Side-chain chemistry at a response regulator surface

A surface that mixes exposed hydrophobic residues with acidic and polar groups poses a chemical problem: a binder must cover the former without leaving the latter short of partners. The target here, a response regulatory domain-containing protein from Fusobacteriota, presented such a site to an 88-residue minibinder. All structures and binding effects described were computed rather than measured.

Target sequence: MKKILIIDDDDNIRRLLKSTLAGIAEVYEADFGKLGFNIFREESPDMILLDIMLPDTSGVELLQKIRDEDMDVKVVMITAYETIKSVIEIMNLKISGYITKPFIVRDVRQKISKLLES

Starting binder sequence: MEETVEEKIEEAIAAALKLIDEVRRLLKEGEIKDKEEVLAALRKKLFKLLIKIESYIKHSKDASEEIIKEADRVMEELIELYYEIKDL

Predicted structure:
């Protein structure tokens, strides 16, 4: 079964995403960047859902640290801020996609299912 | 000494503008010798400015609309300049 790590400090968002992914992945959760990075190293997830605005770091900084160790893990950014997409691309940081807040549960489930298959 | 999030973003904006001015001057004078070195500098500045924008938005009590607009404008100019250099 695929492993998905959710890194987002909003309890409601994490709870919603966990429910959305039920039955398609084993879900791990972190509510701040340092914990998320530790779980990434310990569990070797197949995909990470990564919020841009974390309490201890930026999601972009965390993405860079992840890419220093693993170029292949699928990363989907959770964002309300479209300009971040251009910066991510220019920084040559590999991501699999974006989830824009606010999001529709069915659209997220479909997107994540497709990305796990690729 | 504790620097405010406002002071940190203002410093980042100023540093980005300085780099933009320098790269624009080099471009105008045809003096860009190492394209990849310039692209690397622009990427680093983009990342640093983005971090400061995110920090300012998240931690400012009274986030200034004017500062955010200026930061956005400067970010867009860095992005435009990046692609101008890349296309050389």
């Amino acid at each position: 079964m695929k492993k998905i790590l959710i890194i987002d400090d909003d309890d409601n968002i994490r709870r919603l995403l966990k429910s959305t992914l039920a039955g398609i992945a084993e879900v791990y959760e972190a509510d701040f960047g340092k914990l998320g990075f530790n779980i990434f190293r310990e569990e070797s997830p197949d995909m990470i859902l990564l919020d841009i605005m974390l309490p201890d770091t930026s999601g972009v900084e965390l993405l860079q640290k992840i890419r220093d160790e693993d170029m292949d893990v699928k990363v989907v950014m959770i964002t309300a801020y479209e300009t971040i997409k251009s910066v991510i691309e220019i920084m040559n940081l590999k991501i699999s996609g974006y989830i824009t807040k606010p999001f529709i549960v069915r659209d997220v489930r479909q997107k994540i299912s497709k990305l796990l298959e690729s | 000494m504790e620097e405010t999030v406002e002071e940190k973003i203002e410093e980042a904006i100023a540093a980005a503008l300085k780099l933009i001015d320098e790269v624009r001057r080099l471009l105008k004078e045809g003096e860009i010798k190492d394209k990849e070195e310039v692209l690397a500098a622009l990427r680093k500045k983009l990342f640093k400015l983005l971090i400061k924008i995110e920090s300012y938005i998240k931690h400012s009590k009274d986030a200034s609309e004017e500062i955010i607009k200026e930061a956005d404008r400067v970010m867009e100019e860095l992005i435009e300049l990046y692609y101008e250099i890349k296309d050389l």

Initially, binder helices 2 and 3 covered target Val60, Tyr81, Ile84, Val87, Ile90 and Met91, while binder Lys58 formed a salt bridge with target Asp9. Each mutant was made from, and compared with, the template, meaning the best design so far. Residues belong to the binder unless labelled as the target's.

For p.Phe47Gly + p.Ile53His, predicted affinity fell below that of the template. Glycine gave up the ring's contacts with target Val60, Glu61 and Met91, and may have loosened the helix. His53 reached target Tyr81, but Asp72 lost its hydrogen bond there, so either substitution could have contributed.

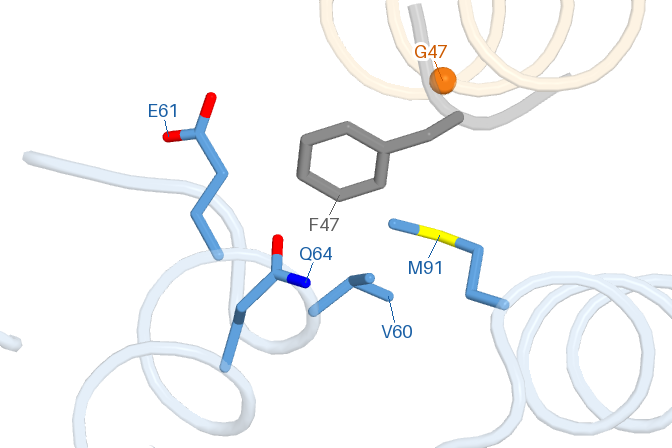
The p.Phe47Gly site with target Val60, Glu61 and Met91 (old side chain gray, new orange, target blue). Throughout, dashed lines are the polar contacts of just the one model drawn; some don't hold up in repeat predictions, and the text doesn't count them.

The pair p.Leu46Met + p.Tyr83Phe was expected to leave affinity intact. Both positions still touched target Ile90, suggesting that similar nonpolar side chains sufficed. Neither substitution was kept.

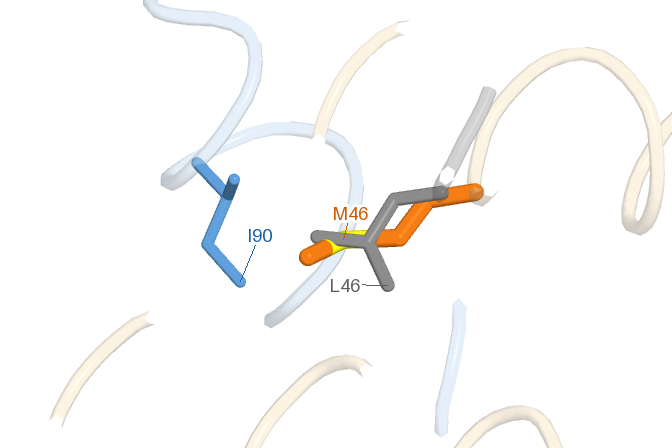
The p.Leu46Met site with target Ile90.

The p.Ile51Asn + p.Glu54Met mutant far outperformed the template in predicted binding and replaced it. Ile51 had only grazed target Ser58, whereas Asn51 hydrogen-bonded to it. Met54 kept the glutamate's contacts with target Ile52 and Met53 and added target Ser58 and Tyr81, while Ile57 and Lys58 gained loop contacts. Removing a charge from nonpolar surroundings and pairing a hydroxyl were both plausible benefits, though neither was isolated.

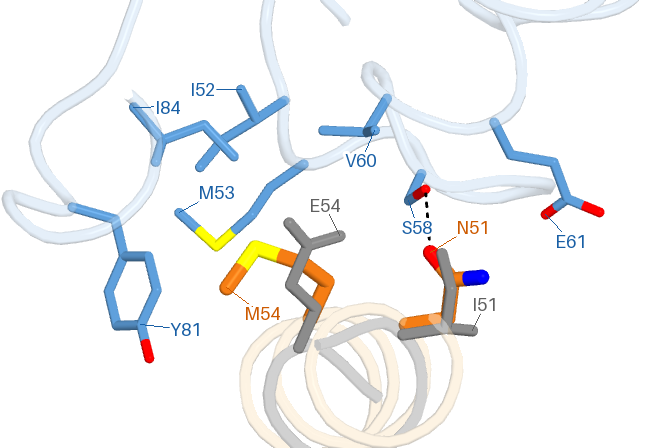
The p.Ile51Asn + p.Glu54Met sites with target Ile52, Met53, Ser58 and Tyr81.

In the presence of p.Lys58Ala + p.His59Asn, modelled binding appeared diminished. Alanine lost the salt bridge to target Asp9 and most packing along target Met53, Leu54 and Pro55. Asn59 preserved the hydrogen bond to the target Pro55 backbone, though not histidine's packing, leaving the missing lysine the likelier cause.

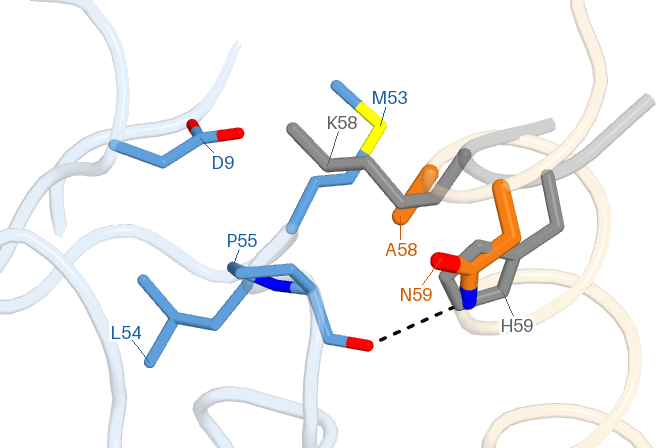
The p.Lys58Ala + p.His59Asn sites with target Asp9 and Pro55.

Introducing p.Ser55Leu + p.Tyr82Phe kept predicted affinity about level, and the template stood. Neither residue at 55 engaged the target steadily, and Phe82 met target Ile90 as tyrosine had, implying a dispensable hydroxyl.

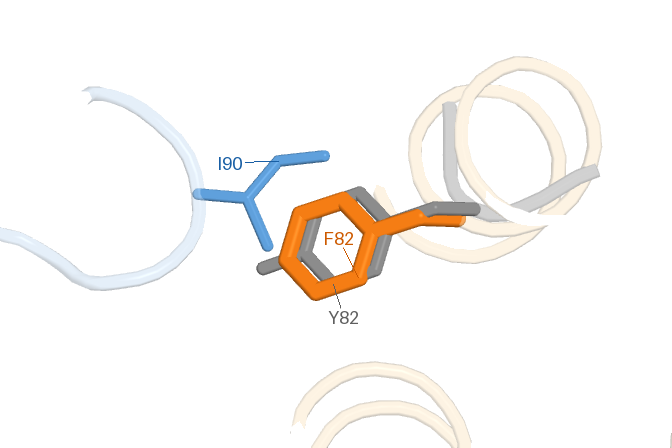
The p.Tyr82Phe site with target Ile90.

For p.Phe47Trp + p.Ile53Val, computed affinity dropped sharply. Trp47 still contacted target Val60, Glu61 and Met91, and Val53 met target Tyr81, but His59 lost its bond to the target Pro55 backbone. The bulkier indole may have shifted the helix, although the contacts scarcely explained so large a loss.

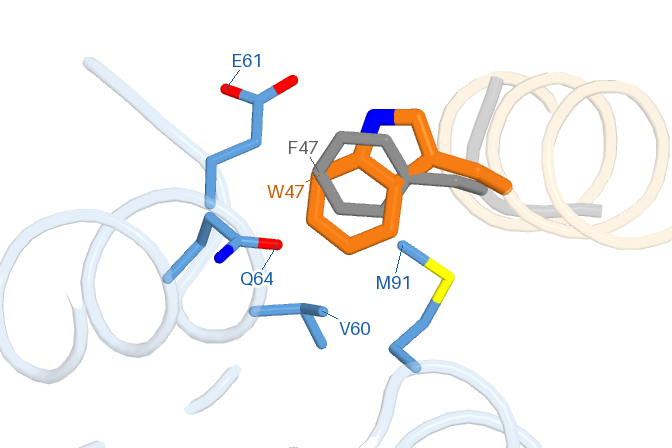
The p.Phe47Trp site with target Val60, Glu61 and Met91.

The pair p.Leu46Asn + p.Leu50Arg was expected to lower affinity greatly, and the binder could not be placed reliably. Together the leucines had covered target Val60, Tyr81, Ile84, Val87 and Ile90, a patch probably unable to compensate an amide and a charge for losing their surrounding water.

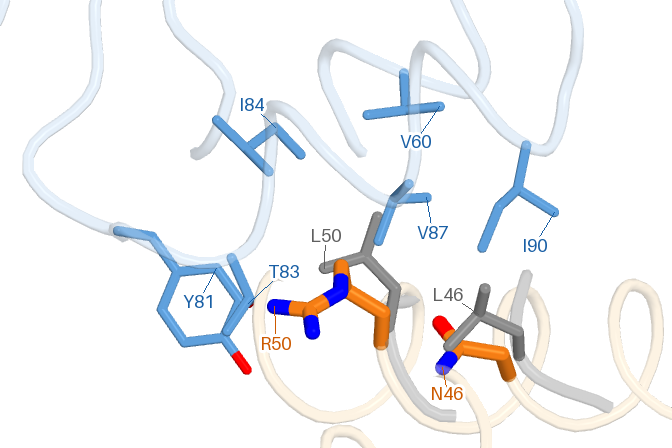
The p.Leu46Asn + p.Leu50Arg substitutions, laid onto the template's pose, with target Val60, Val87 and Ile90.

The p.Lys58Gln + p.Ile79Val mutant underperformed the template in predicted binding. Glutamine replaced the salt bridge to target Asp9 with a hydrogen bond and released target Met53 and Leu54. Val79 retained contact with target Ser86 and Ile90, which pointed toward position 58.

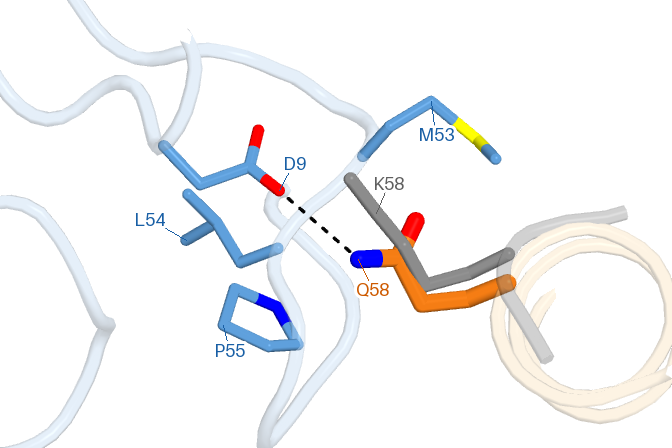
The p.Lys58Gln site with target Asp9, Met53, Leu54 and Pro55.

With p.Leu50Phe + p.His59Asn, modelled binding appeared enhanced, and both substitutions entered the template. Like leucine, Phe50 lay against target Val60, Tyr81, Ile84 and Val87, but its ring perhaps filled the space better. Asn59 only brushed target Pro55, where histidine had hydrogen-bonded, making it a less obvious contributor.

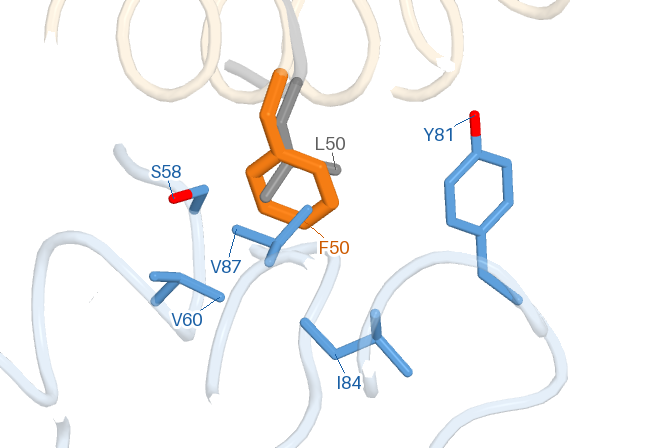
The p.Leu50Phe site with target Val60, Tyr81, Ile84 and Val87.

Introducing p.Ile53Phe + p.Ser55Leu raised predicted affinity, and both were carried forward. Phe53 rested on target Tyr81, which isoleucine had hardly reached. Unlike serine, Leu55 contacted target Asp56 and Thr57, although it had found no steady partner in the earlier mutant. Either substitution could have helped by burying more surface.

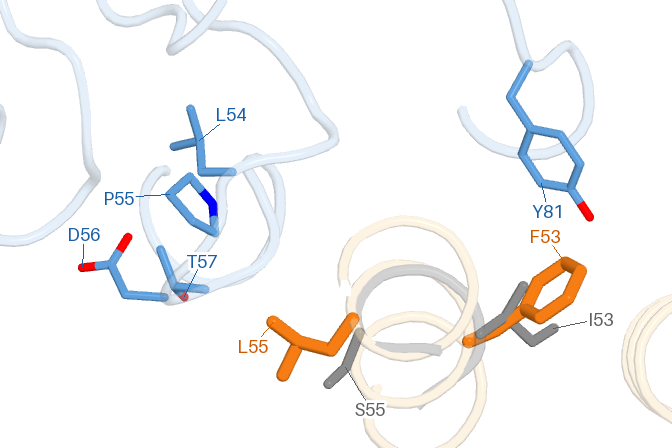
The p.Ile53Phe + p.Ser55Leu sites with target Asp56, Thr57 and Tyr81.

For p.Glu76Arg + p.Asp87Ala, computed affinity was retained, and the template stayed unchanged. Neither acid had made steady target contact, nor did Ala87. Arg76 gained a hydrogen bond to target Thr83, perhaps worth little in competition with water.

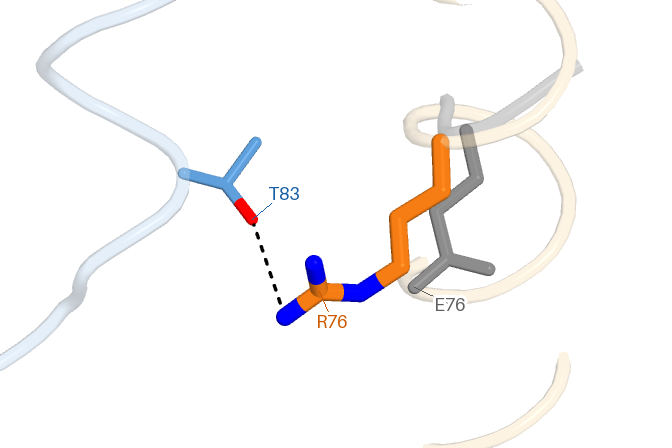
The p.Glu76Arg site with target Thr83.

The pair p.Lys58Ala + p.Tyr83Asn was expected to lower affinity. Ala58 touched only target Met53 and forfeited the salt bridge. Asn83 lost tyrosine's hydrogen bond to target Glu89 and its packing against target Ile90, so both shortened side chains were plausible causes.

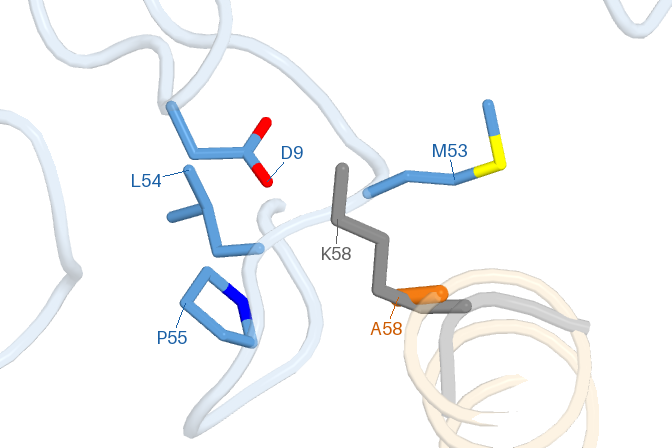
The p.Lys58Ala site with target Asp9 and Met53.

The p.Phe50Tyr + p.Lys58Arg mutant fell far short of the template in predicted binding. Tyr50 lost target Tyr81, possibly because its hydroxyl fitted poorly among nonpolar neighbours. Arg58 preserved the salt bridge, but both it and Met54 lost target Met53, suggesting that matching the charge did not ensure the same fit.

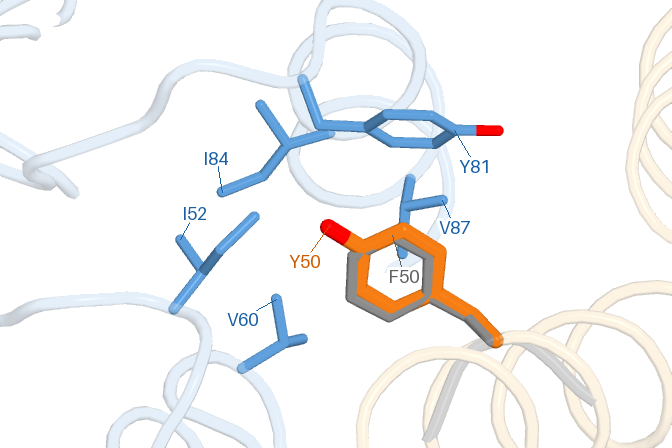
The p.Phe50Tyr site with target Val60, Tyr81, Ile84 and Val87.

In the presence of p.Arg43Glu + p.Asp72Gly, modelled binding appeared greatly diminished. Glu43 still touched target Ile90 and Met91, but brought negative charge toward a site already bearing acids. Glycine removed the hydrogen bond to target Tyr81, from which Phe50 and Phe53 also disengaged, and may have destabilized helix 3.

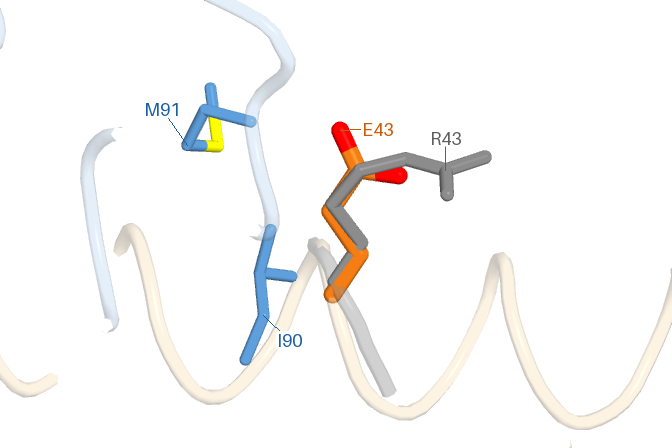
The p.Arg43Glu site with target Ile90 and Met91.

Introducing p.Arg43Phe + p.Lys58Phe lowered predicted affinity severely, leaving no trustworthy model of the complex. Arg43 had lain against target Ile90 and Met91, and Lys58 had paired with target Asp9. Rigid, uncharged rings presumably replaced these flexible cations poorly.

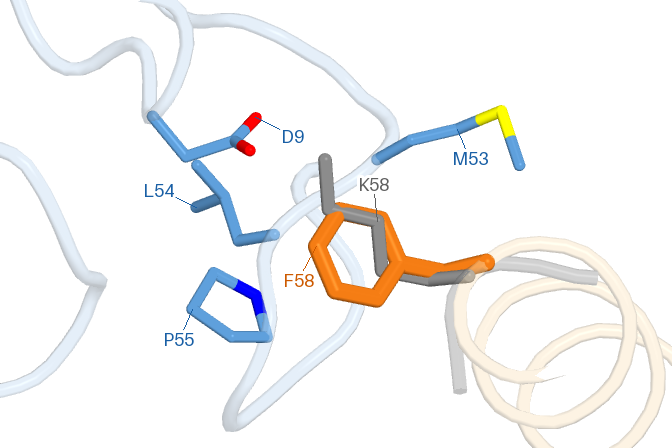
The p.Lys58Phe site with target Asp9, Met53, Leu54 and Pro55.

For p.Leu46Val + p.Phe50Tyr, computed affinity declined. Val46, though shorter and less suited to helices, kept contact with target Val87 and Ile90. Tyr50 and Met75 lost target Tyr81, as in the other Tyr50 mutant, strengthening the inference against the hydroxyl.

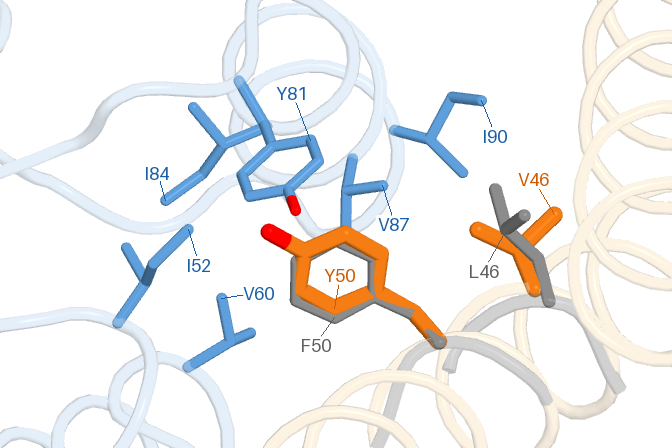
The p.Leu46Val + p.Phe50Tyr sites with target Tyr81, Val87 and Ile90.

The pair p.Asn51Ala + p.Leu55Tyr was expected to reduce affinity. Alanine could not hydrogen-bond to target Ser58, which Met54 also ceased to touch. Tyr55 kept target Asp56 but lost target Thr57, so both substitutions may have loosened the hold on this loop.

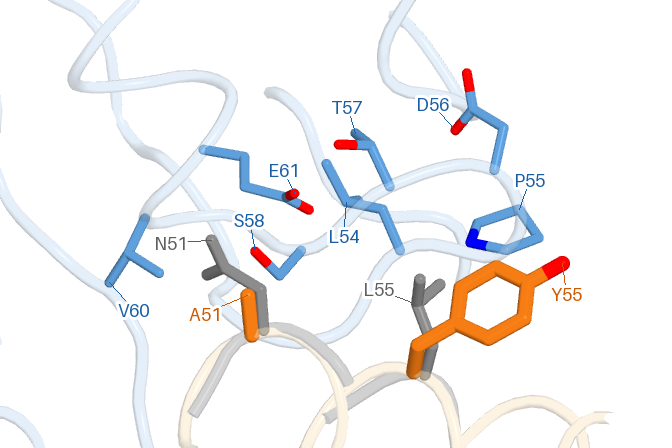
The p.Asn51Ala + p.Leu55Tyr sites with target Asp56, Thr57 and Ser58.

The best design overall carried p.Leu50Phe + p.Ile51Asn + p.Ile53Phe + p.Glu54Met + p.Ser55Leu + p.His59Asn, all in helix 2. It was predicted to bind far better than the starting binder, through a confidently modelled interface in which Asn59 did hydrogen-bond to the target Pro55 backbone.

Final binder sequence: MEETVEEKIEEAIAAALKLIDEVRRLLKEGEIKDKEEVLAALRKKLFKLFNKFMLYIKNSKDASEEIIKEADRVMEELIELYYEIKDL

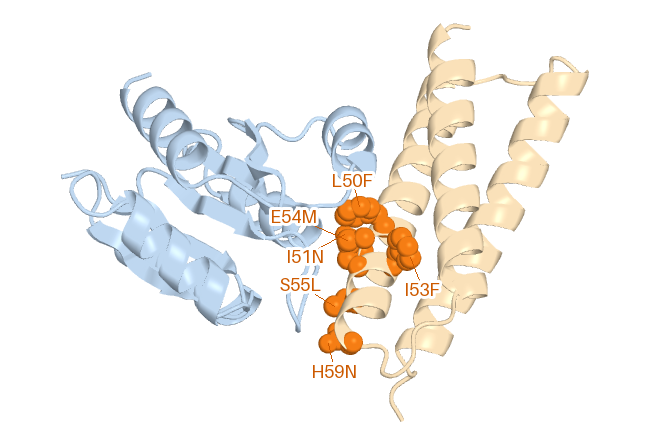
The final complex, with the target pale blue, the binder pale orange and substituted side chains as orange spheres.

Although paired substitutions left individual contributions uncertain, the predictions favored a hydrophobic centre of Leu46, Phe47, Phe50, Phe53 and Met54 over the target's aliphatic patch and Tyr81. Ile79 and aromatic rings at 82 and 83 covered target Ile90, where some conservative exchanges were tolerated. Around this centre they favored Asn51 for target Ser58, Leu55 beside target Asp56 and Thr57, Asp72 for target Tyr81, and Lys58 for both its charge toward target Asp9 and its packing along the neighbouring loop. They disfavored mutants that put polar groups at 46 or 50, placed glycine or tryptophan at 47, stripped the hydrogen-bonding groups from 51 or 72, or replaced Arg43 or Lys58.